User: What surface does this 82-residue minibinder cover on its target, a GNAT family acetyltransferase from Actinomycetes?

Target: MTPIPWRNSQPVGFTLFAPGPRILEIYLGVDPAAWGGGVAGRLLRGAEDHAREIGRDTLELWVINDNERAVGVYEKAGWVGTGETQRNPSSGRLERRFRKHIG

Starting binder: VYVPVRLLIGDTTLPLPPAVRDDDRVRQDPGFELVPVDRRDDPDDVRLEFLVRFASGAVFRVRLRQPKADPERVDVVIELVN

A model of the two together, with the target as the first chain:
């Protein structure tokens, strides 16, 4: 069973997986009512397990540039900024790229 | 060849685009609701929009775009919309 964050037997977050040829790109959403409860950390650990299952040794994600809470969560979990930035082609938001090498 | 994107929520792993195969049903699990909004298959890309609604009332809008010229790439926007 994959680790899925629950609160009172209800899900409070999700992970979207977009596998590339060498990396696993991910996106997270956590119910604001559950922020600060370790949910993002559990989702990130689950994403690492999935990356291993599909033979990827690297995870990457985009984070909105000024979302310092999310950056702090990723850095605490061992993710490192790559220095890449983009404007997301669909939203126009400025984003920074983060990476975690596993294995 | 189309490479499916996967969504993991609750105990459920869903391929994307989500297959809402019943006419009047949203994917049901205790504590969340998956609401399809739009699916387009245009000459240049495939686009998908759906909502993830949690029991708290929080709603995320998820928009995906997969270019047909580079189907290994998916552009994703996730927004909290309330």

Advisor: It covers the target strands around F14, L16 and Y27, plus neighboring loops. The binder's first strand pairs with the backbone of target T15 and F17. All structures and outcomes here are computed, not measured.

User: The starting design is the first baseline. In L16Y/F60Q/V76L, binder L16 grazes target L16, F60 covers target F14 and G29 to D31, and V76 meets target Y27 and N88. Should I prioritize this variant?

Advisor: No, predicted binding falls sharply, and no reliable pose emerges. Polar glutamine may cover target F14 poorly, though the round doesn't isolate it.

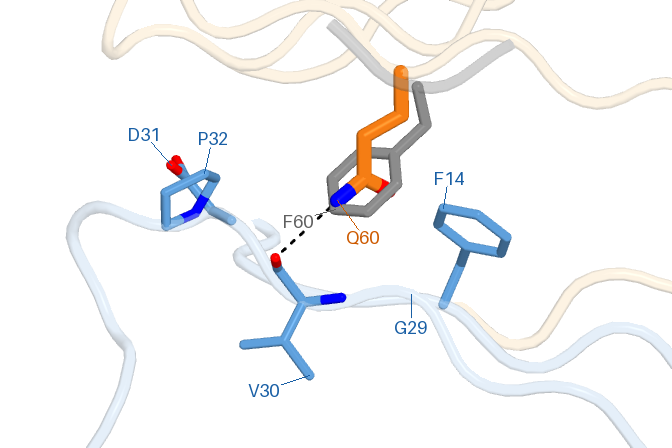
Binder F60Q, with the old side chain gray, the new one orange, and target F14 and G29 to P32 blue. Dashes in these pictures mark polar contacts in a single prediction; a bond that most other predictions lack is treated as absent in the text.

User: Does V3W/I9S/G31L/V76F help or hurt? Binder V3 has no stable contact, I9 rests on target P11 and F14, G31 skims target Q10 and P11, and V76 lies against target Y27.

Advisor: It hurts predicted binding badly. The binder's placement becomes uncertain, perhaps because serine gives up nonpolar contact while phenylalanine crowds its site.

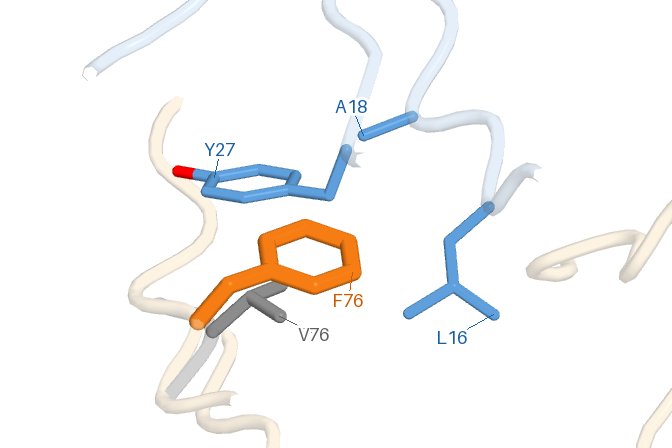
Binder V76F beside target L16, A18 and Y27.

User: Does L8I/D11H/F32E/S56A raise, lower or preserve binding? Binder L8 meets target T15 and F17, D11 brushes target I4 and W6, F32 contacts target P11, and S56 hydrogen-bonds to target D31.

Advisor: It lowers predicted binding greatly, leaving no dependable pose. Alanine lacks serine's hydrogen-bonding hydroxyl, and glutamate may suit a proline ring less than phenylalanine does.

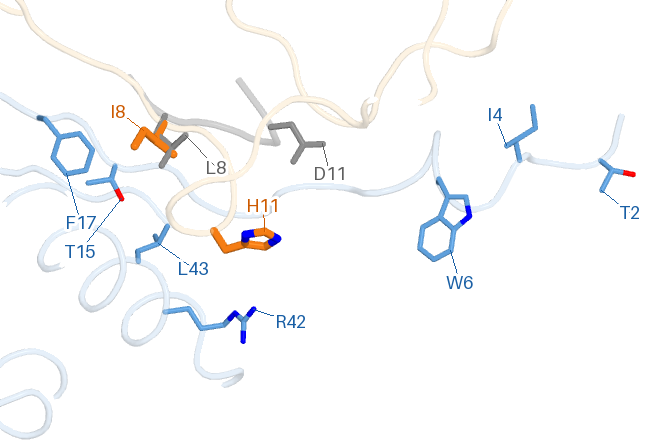
Binder L8I/D11H with target residues including I4, W6, T15 and F17.

User: Tighter or looser after L8H/I9T/F54L/D75V? On the binder's first strand, L8 and I9 contact target F17, P11 and F14. Binder F54 spans target P11 to F14 and D31, and binder D75 meets target P89.

Advisor: Much looser, by prediction, with no trustworthy placement. Making the pairing strand more polar may weaken its packing.

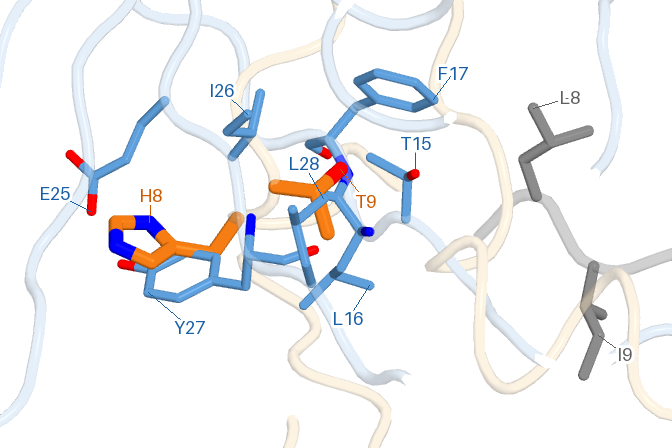
Binder L8H/I9T, overlaid on the earlier pose, with target T15 to F17 and E25 to L28.

User: Which way, if any, does V20A/I78V move binding? Binder V20 sits in a loop without lasting target contact, and I78, on strand seven, touches target F14 and Y27.

Advisor: Upward in the predictions, so this becomes the baseline. Binder A20 stays off the interface, while V78 keeps target F14 and loses Y27. A smaller side chain may fit more easily, but the contacts don't explain the gain.

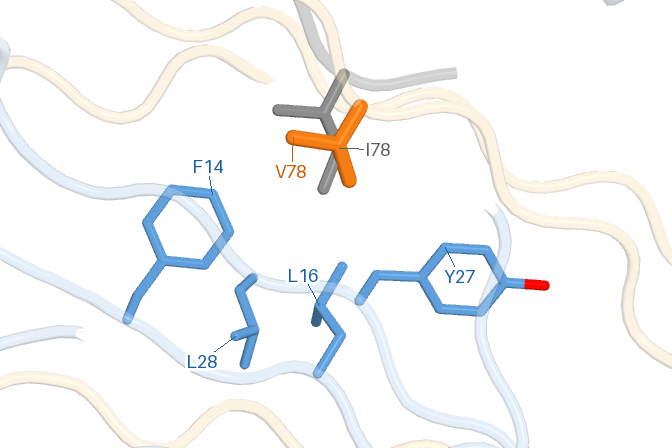
Binder I78V near target F14, L16, Y27 and L28.

User: Would R6W/L7F/G10Q bind any differently from that baseline? Binder R6 pairs with the backbone of target F17, L7 lies on target F14 and L16, and G10 grazes target P11 and G13.

Advisor: Yes, far more weakly as modelled, and the pose is unresolved. Phenylalanine may overfill the leucine's space, or the loop may need glycine's flexibility.

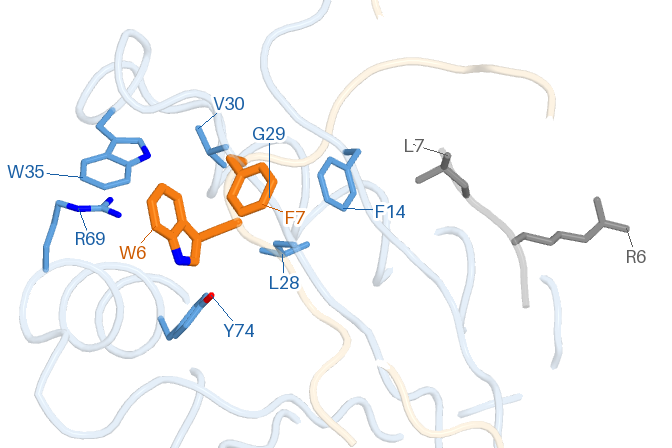
Binder R6W/L7F, overlaid on the earlier pose, with target residues including F14, V30 and W35.

User: Is V5L/R6W/D11E/F60W worth prioritizing? Binder V5 touches target A18, R6 pairs with target F17, D11 now lacks steady contact, and F60 covers target F14, G29 and V30.

Advisor: No, expected binding drops steeply. Binder L5 and W60 keep the same partners, and W6 retains the backbone bond while adding packing against target F17 and P19. Binder E11 brushes target W6, and binder A58 gains target P32. These contacts don't account for the loss, and show that touching more need not help.

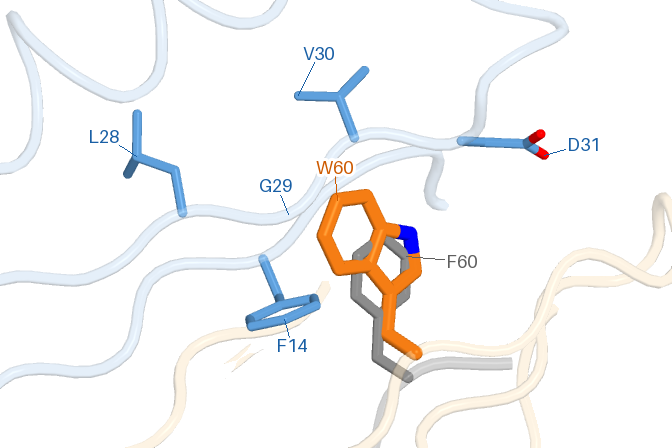
Binder F60W against target F14 and L28 to D31.

User: Does R6W/F54Y help or hurt? Binder R6 bonds to the backbone of target F17, and F54, on strand five, covers target P11 to F14 and D31.

Advisor: It hurts heavily in the predictions, which settle on no clear pose. Tyrosine's hydroxyl may be hard to accommodate, but R6W recurs in losing variants and could also be responsible.

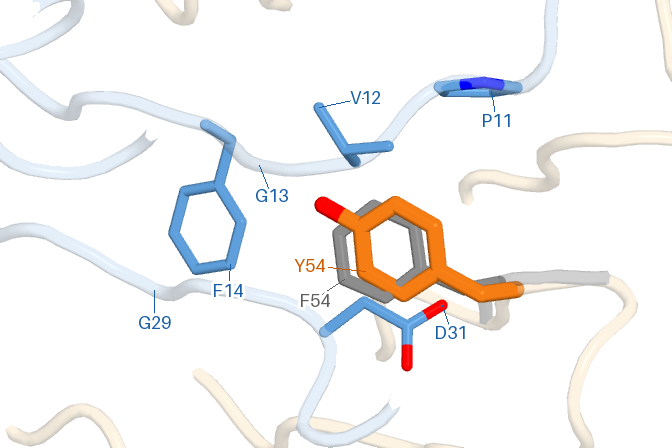
Binder F54Y beside target P11 to F14, G29 and D31.

User: Does R6M/F54Y/A58E/V78R raise, lower or preserve binding? Binder R6 and F54 sit as before, A58 skims target D31 and P32, and V78 contacts target F14.

Advisor: It lowers computed binding greatly, with no reliable arrangement. Plausibly, arginine brings charge into a nonpolar patch, and glutamate repels target D31.

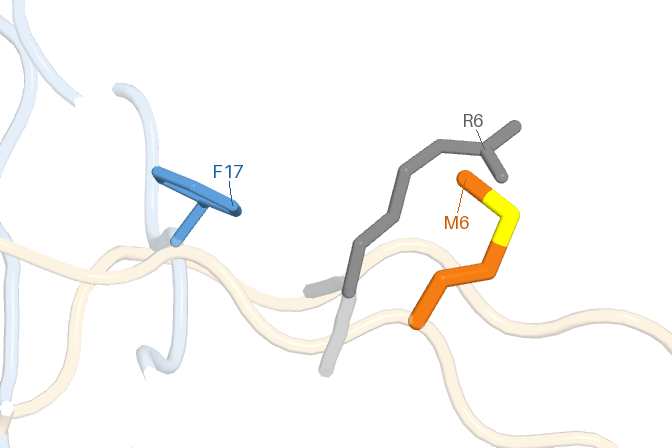
Binder R6M, overlaid on the earlier pose, with target F17.

User: Tighter or looser with I9H/S56E/V76W? Binder I9 touches target P11 and F14, S56 hydrogen-bonds to target D31, and V76 rests on target Y27.

Advisor: Far looser is the prediction, and the placement is uncertain. Glutamate would put an acid beside another acid, while both new rings may fit poorly where branched side chains sit.

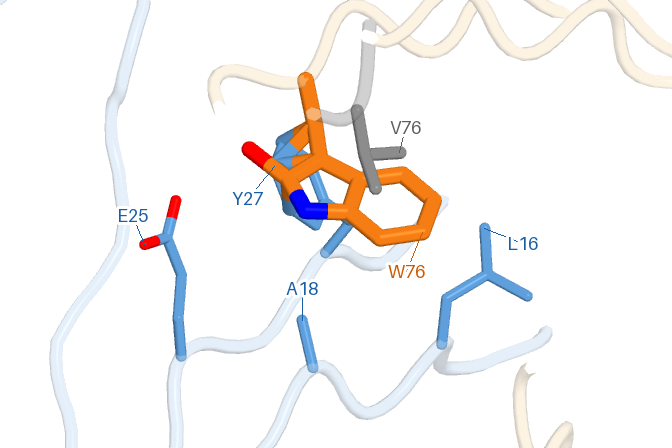
Binder V76W near target L16, A18, E25 and Y27.

User: Where does F32D/S56H/F60L/E79H move binding? Binder F32 meets target P11, S56 bonds to target D31, F60 covers target F14, G29 and V30, and E79 just reaches target S91.

Advisor: Steeply downward as modelled, without a credible pose. Removing both aromatic rings probably costs nonpolar packing.

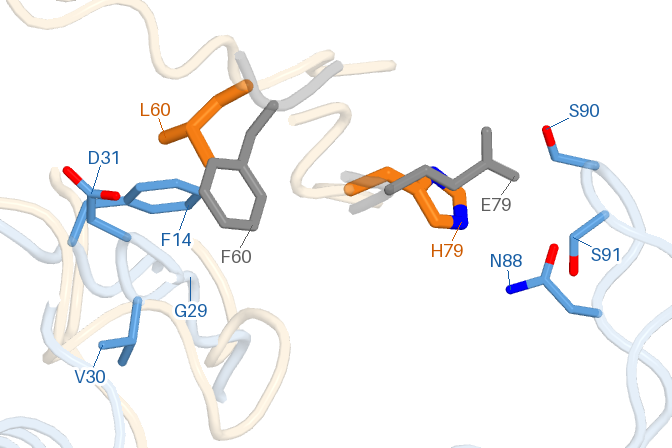
Binder F60L/E79H, overlaid on the earlier pose, with target residues including F14, V30 and S91.

User: Would V62I/V76I/V77D bind differently from the baseline? Binder V62, on strand six, contacts target F14 and L16. On strand seven, V76 touches target Y27 and V77 touches target S90.

Advisor: Yes, more strongly by prediction, making it the new baseline. Both isoleucines keep their partners, and I76 has a backbone hydrogen bond to target N88. Binder D77 lies against target N88, hydrogen-bonds to target S91 and forms a salt bridge with target R93, though the negative target E95 is close. Binder R63 and E79 gain target S90 and R93, respectively. Aspartate may suit this polar loop, or the isoleucines may fill space better.

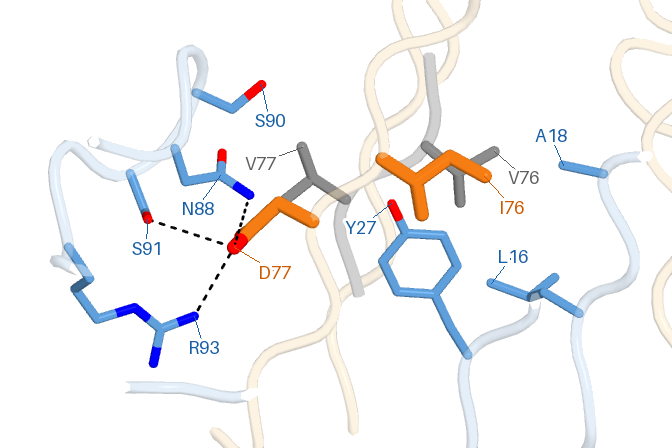
Binder V77D/V76I with target residues including Y27, N88, S91 and R93.

User: Should I prioritize L7M/I9P/L16S? Binder L7 rests on target F14 and L16, I9 on target P11 and F14, and binder L16 grazes target L16.

Advisor: No, predicted binding falls a long way. The pose shifts: binder M7 only skims target F17 to P19, while P9 and S16 hold no steady contact. Binder Y2 reaches target R42, but the backbone bonds to target T15 and F17 vanish, as does binder V5's contact with target A18. Proline lacks an amide hydrogen and restricts the backbone, so it may disrupt the strand pairing.

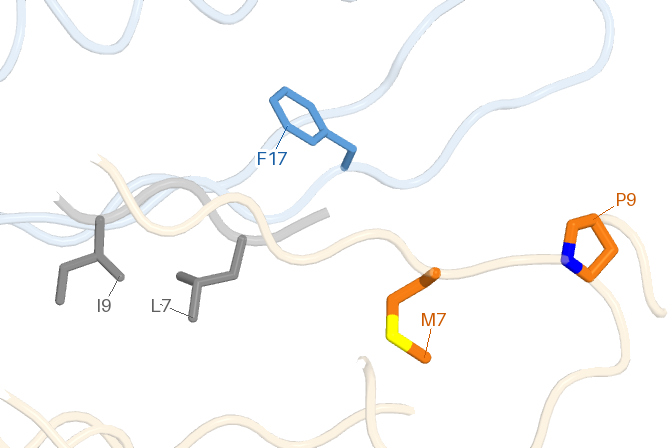
Binder L7M/I9P near target F17, with the old binder overlaid on the new pose.

User: Does L16F/E72Q/I76E help or hurt? Binder L16 and E72 lightly touch target L16 and P21, respectively, and I76 meets target Y27 and N88.

Advisor: It hurts modelled binding severely. Binder F16 and Q72 make no stable contact. Binder E76 lies against target L16 and Y27, with backbone bonds to target Y27 and N88, but sits near target E25, suggesting charge repulsion. Binder D77 also loses target S91, and E79 loses target R93.

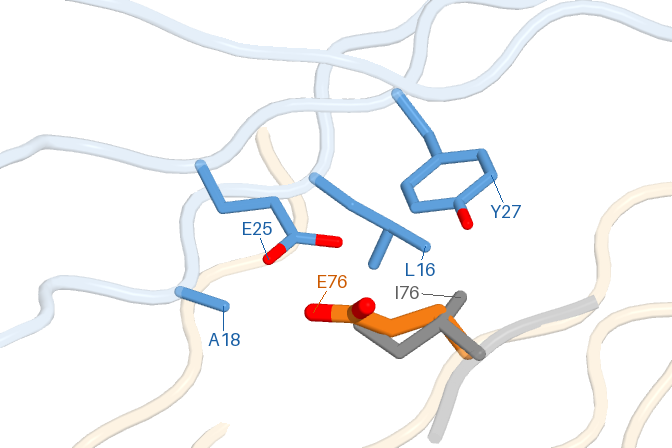
Binder I76E beside target L16, A18, E25 and Y27.

User: Tighter or looser after L7Y/L8V/F54E? Binder L7 contacts target F14 and L16, L8 meets target T15 and F17, and F54 covers target P11 to F14 and D31.

Advisor: Much looser in the predictions, with no convincing pose. Glutamate may be unwelcome near target F14 and D31, and tyrosine may crowd the paired strands.

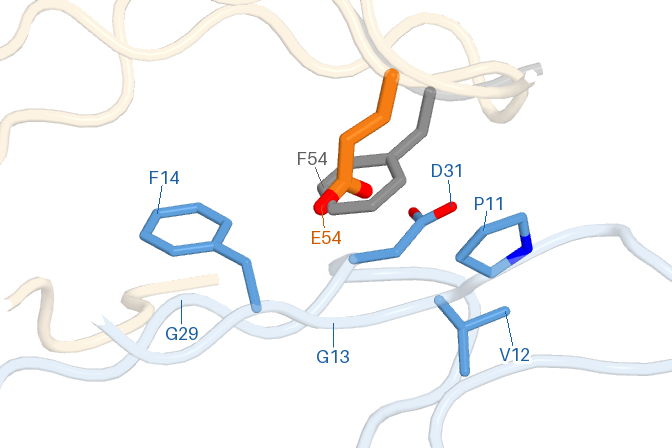
Binder F54E, overlaid on the earlier pose, with target P11 to F14, G29 and D31.

User: Which way does R6E/D29A/F54G/I76V move binding? Binder R6 pairs with target F17, D29 has no lasting contact, F54 spans target P11 to F14 and D31, and I76 meets target Y27 and N88.

Advisor: Upward, by prediction, so these changes carry forward. Binder E6 keeps the backbone bond, V76 keeps its partners and adds target L16, and A29 and G54 make no steady contact. Binder P30 now reaches target P11, and F32 reaches target V12 and G13, perhaps compensating for the missing ring. Meanwhile, binder I62, D77 and E79 lose target F14, S91 and R93, respectively. No single change can take the credit.

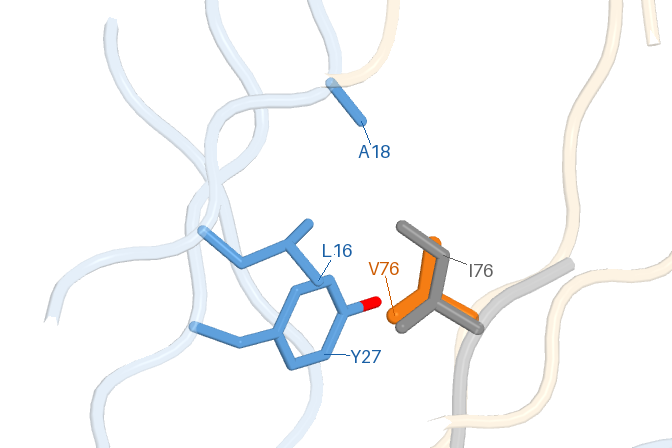
Binder I76V near target L16, A18 and Y27.

User: Which design is best overall?

Advisor: That latest baseline, which differs from the start by R6E/V20A/D29A/F54G/V62I/V77D/I78V. Its predicted binding is far better than the starting design's, and its interface is modelled with confidence.

Final binder: VYVPVELLIGDTTLPLPPAARDDDRVRQAPGFELVPVDRRDDPDDVRLEFLVRGASGAVFRIRLRQPKADPERVDVDVELVN

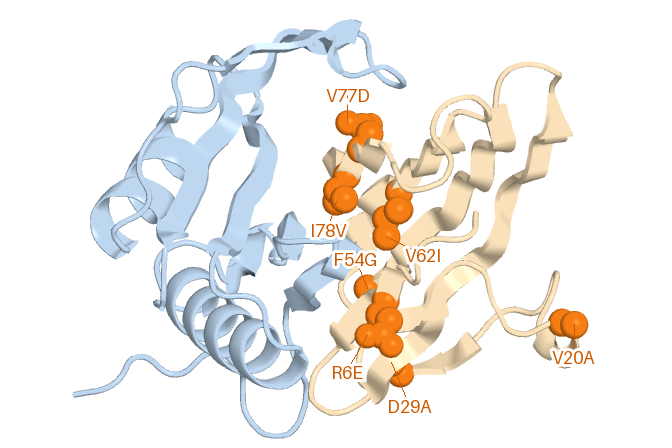
The final complex, with the target pale blue, the binder pale orange, and side chains that differ from the start as orange spheres.

User: What does this target want from a binder?

Advisor: The predictions favor a strand whose backbone, at binder positions 6 and 8, pairs with target F17 and T15. They also favor nonpolar cover over target F14, L16 and Y27, supplied by binder L7, I9, V52, F60, I62, V78 and valine or isoleucine at 76. At the edges, they favor keeping binder F32 by target V12 and G13, S56 bonded to target D31, and possibly aspartate at 77 by target N88. Binder position 54 can do without its ring, at least alongside the accompanying changes.

The disfavored variants carry proline or polar residues at binder position 9, aromatics at 7 or 76, replacements for F32, S56 or F60, or new acids near target E25 and D31. Every round combines changes, so each of these preferences remains an inference.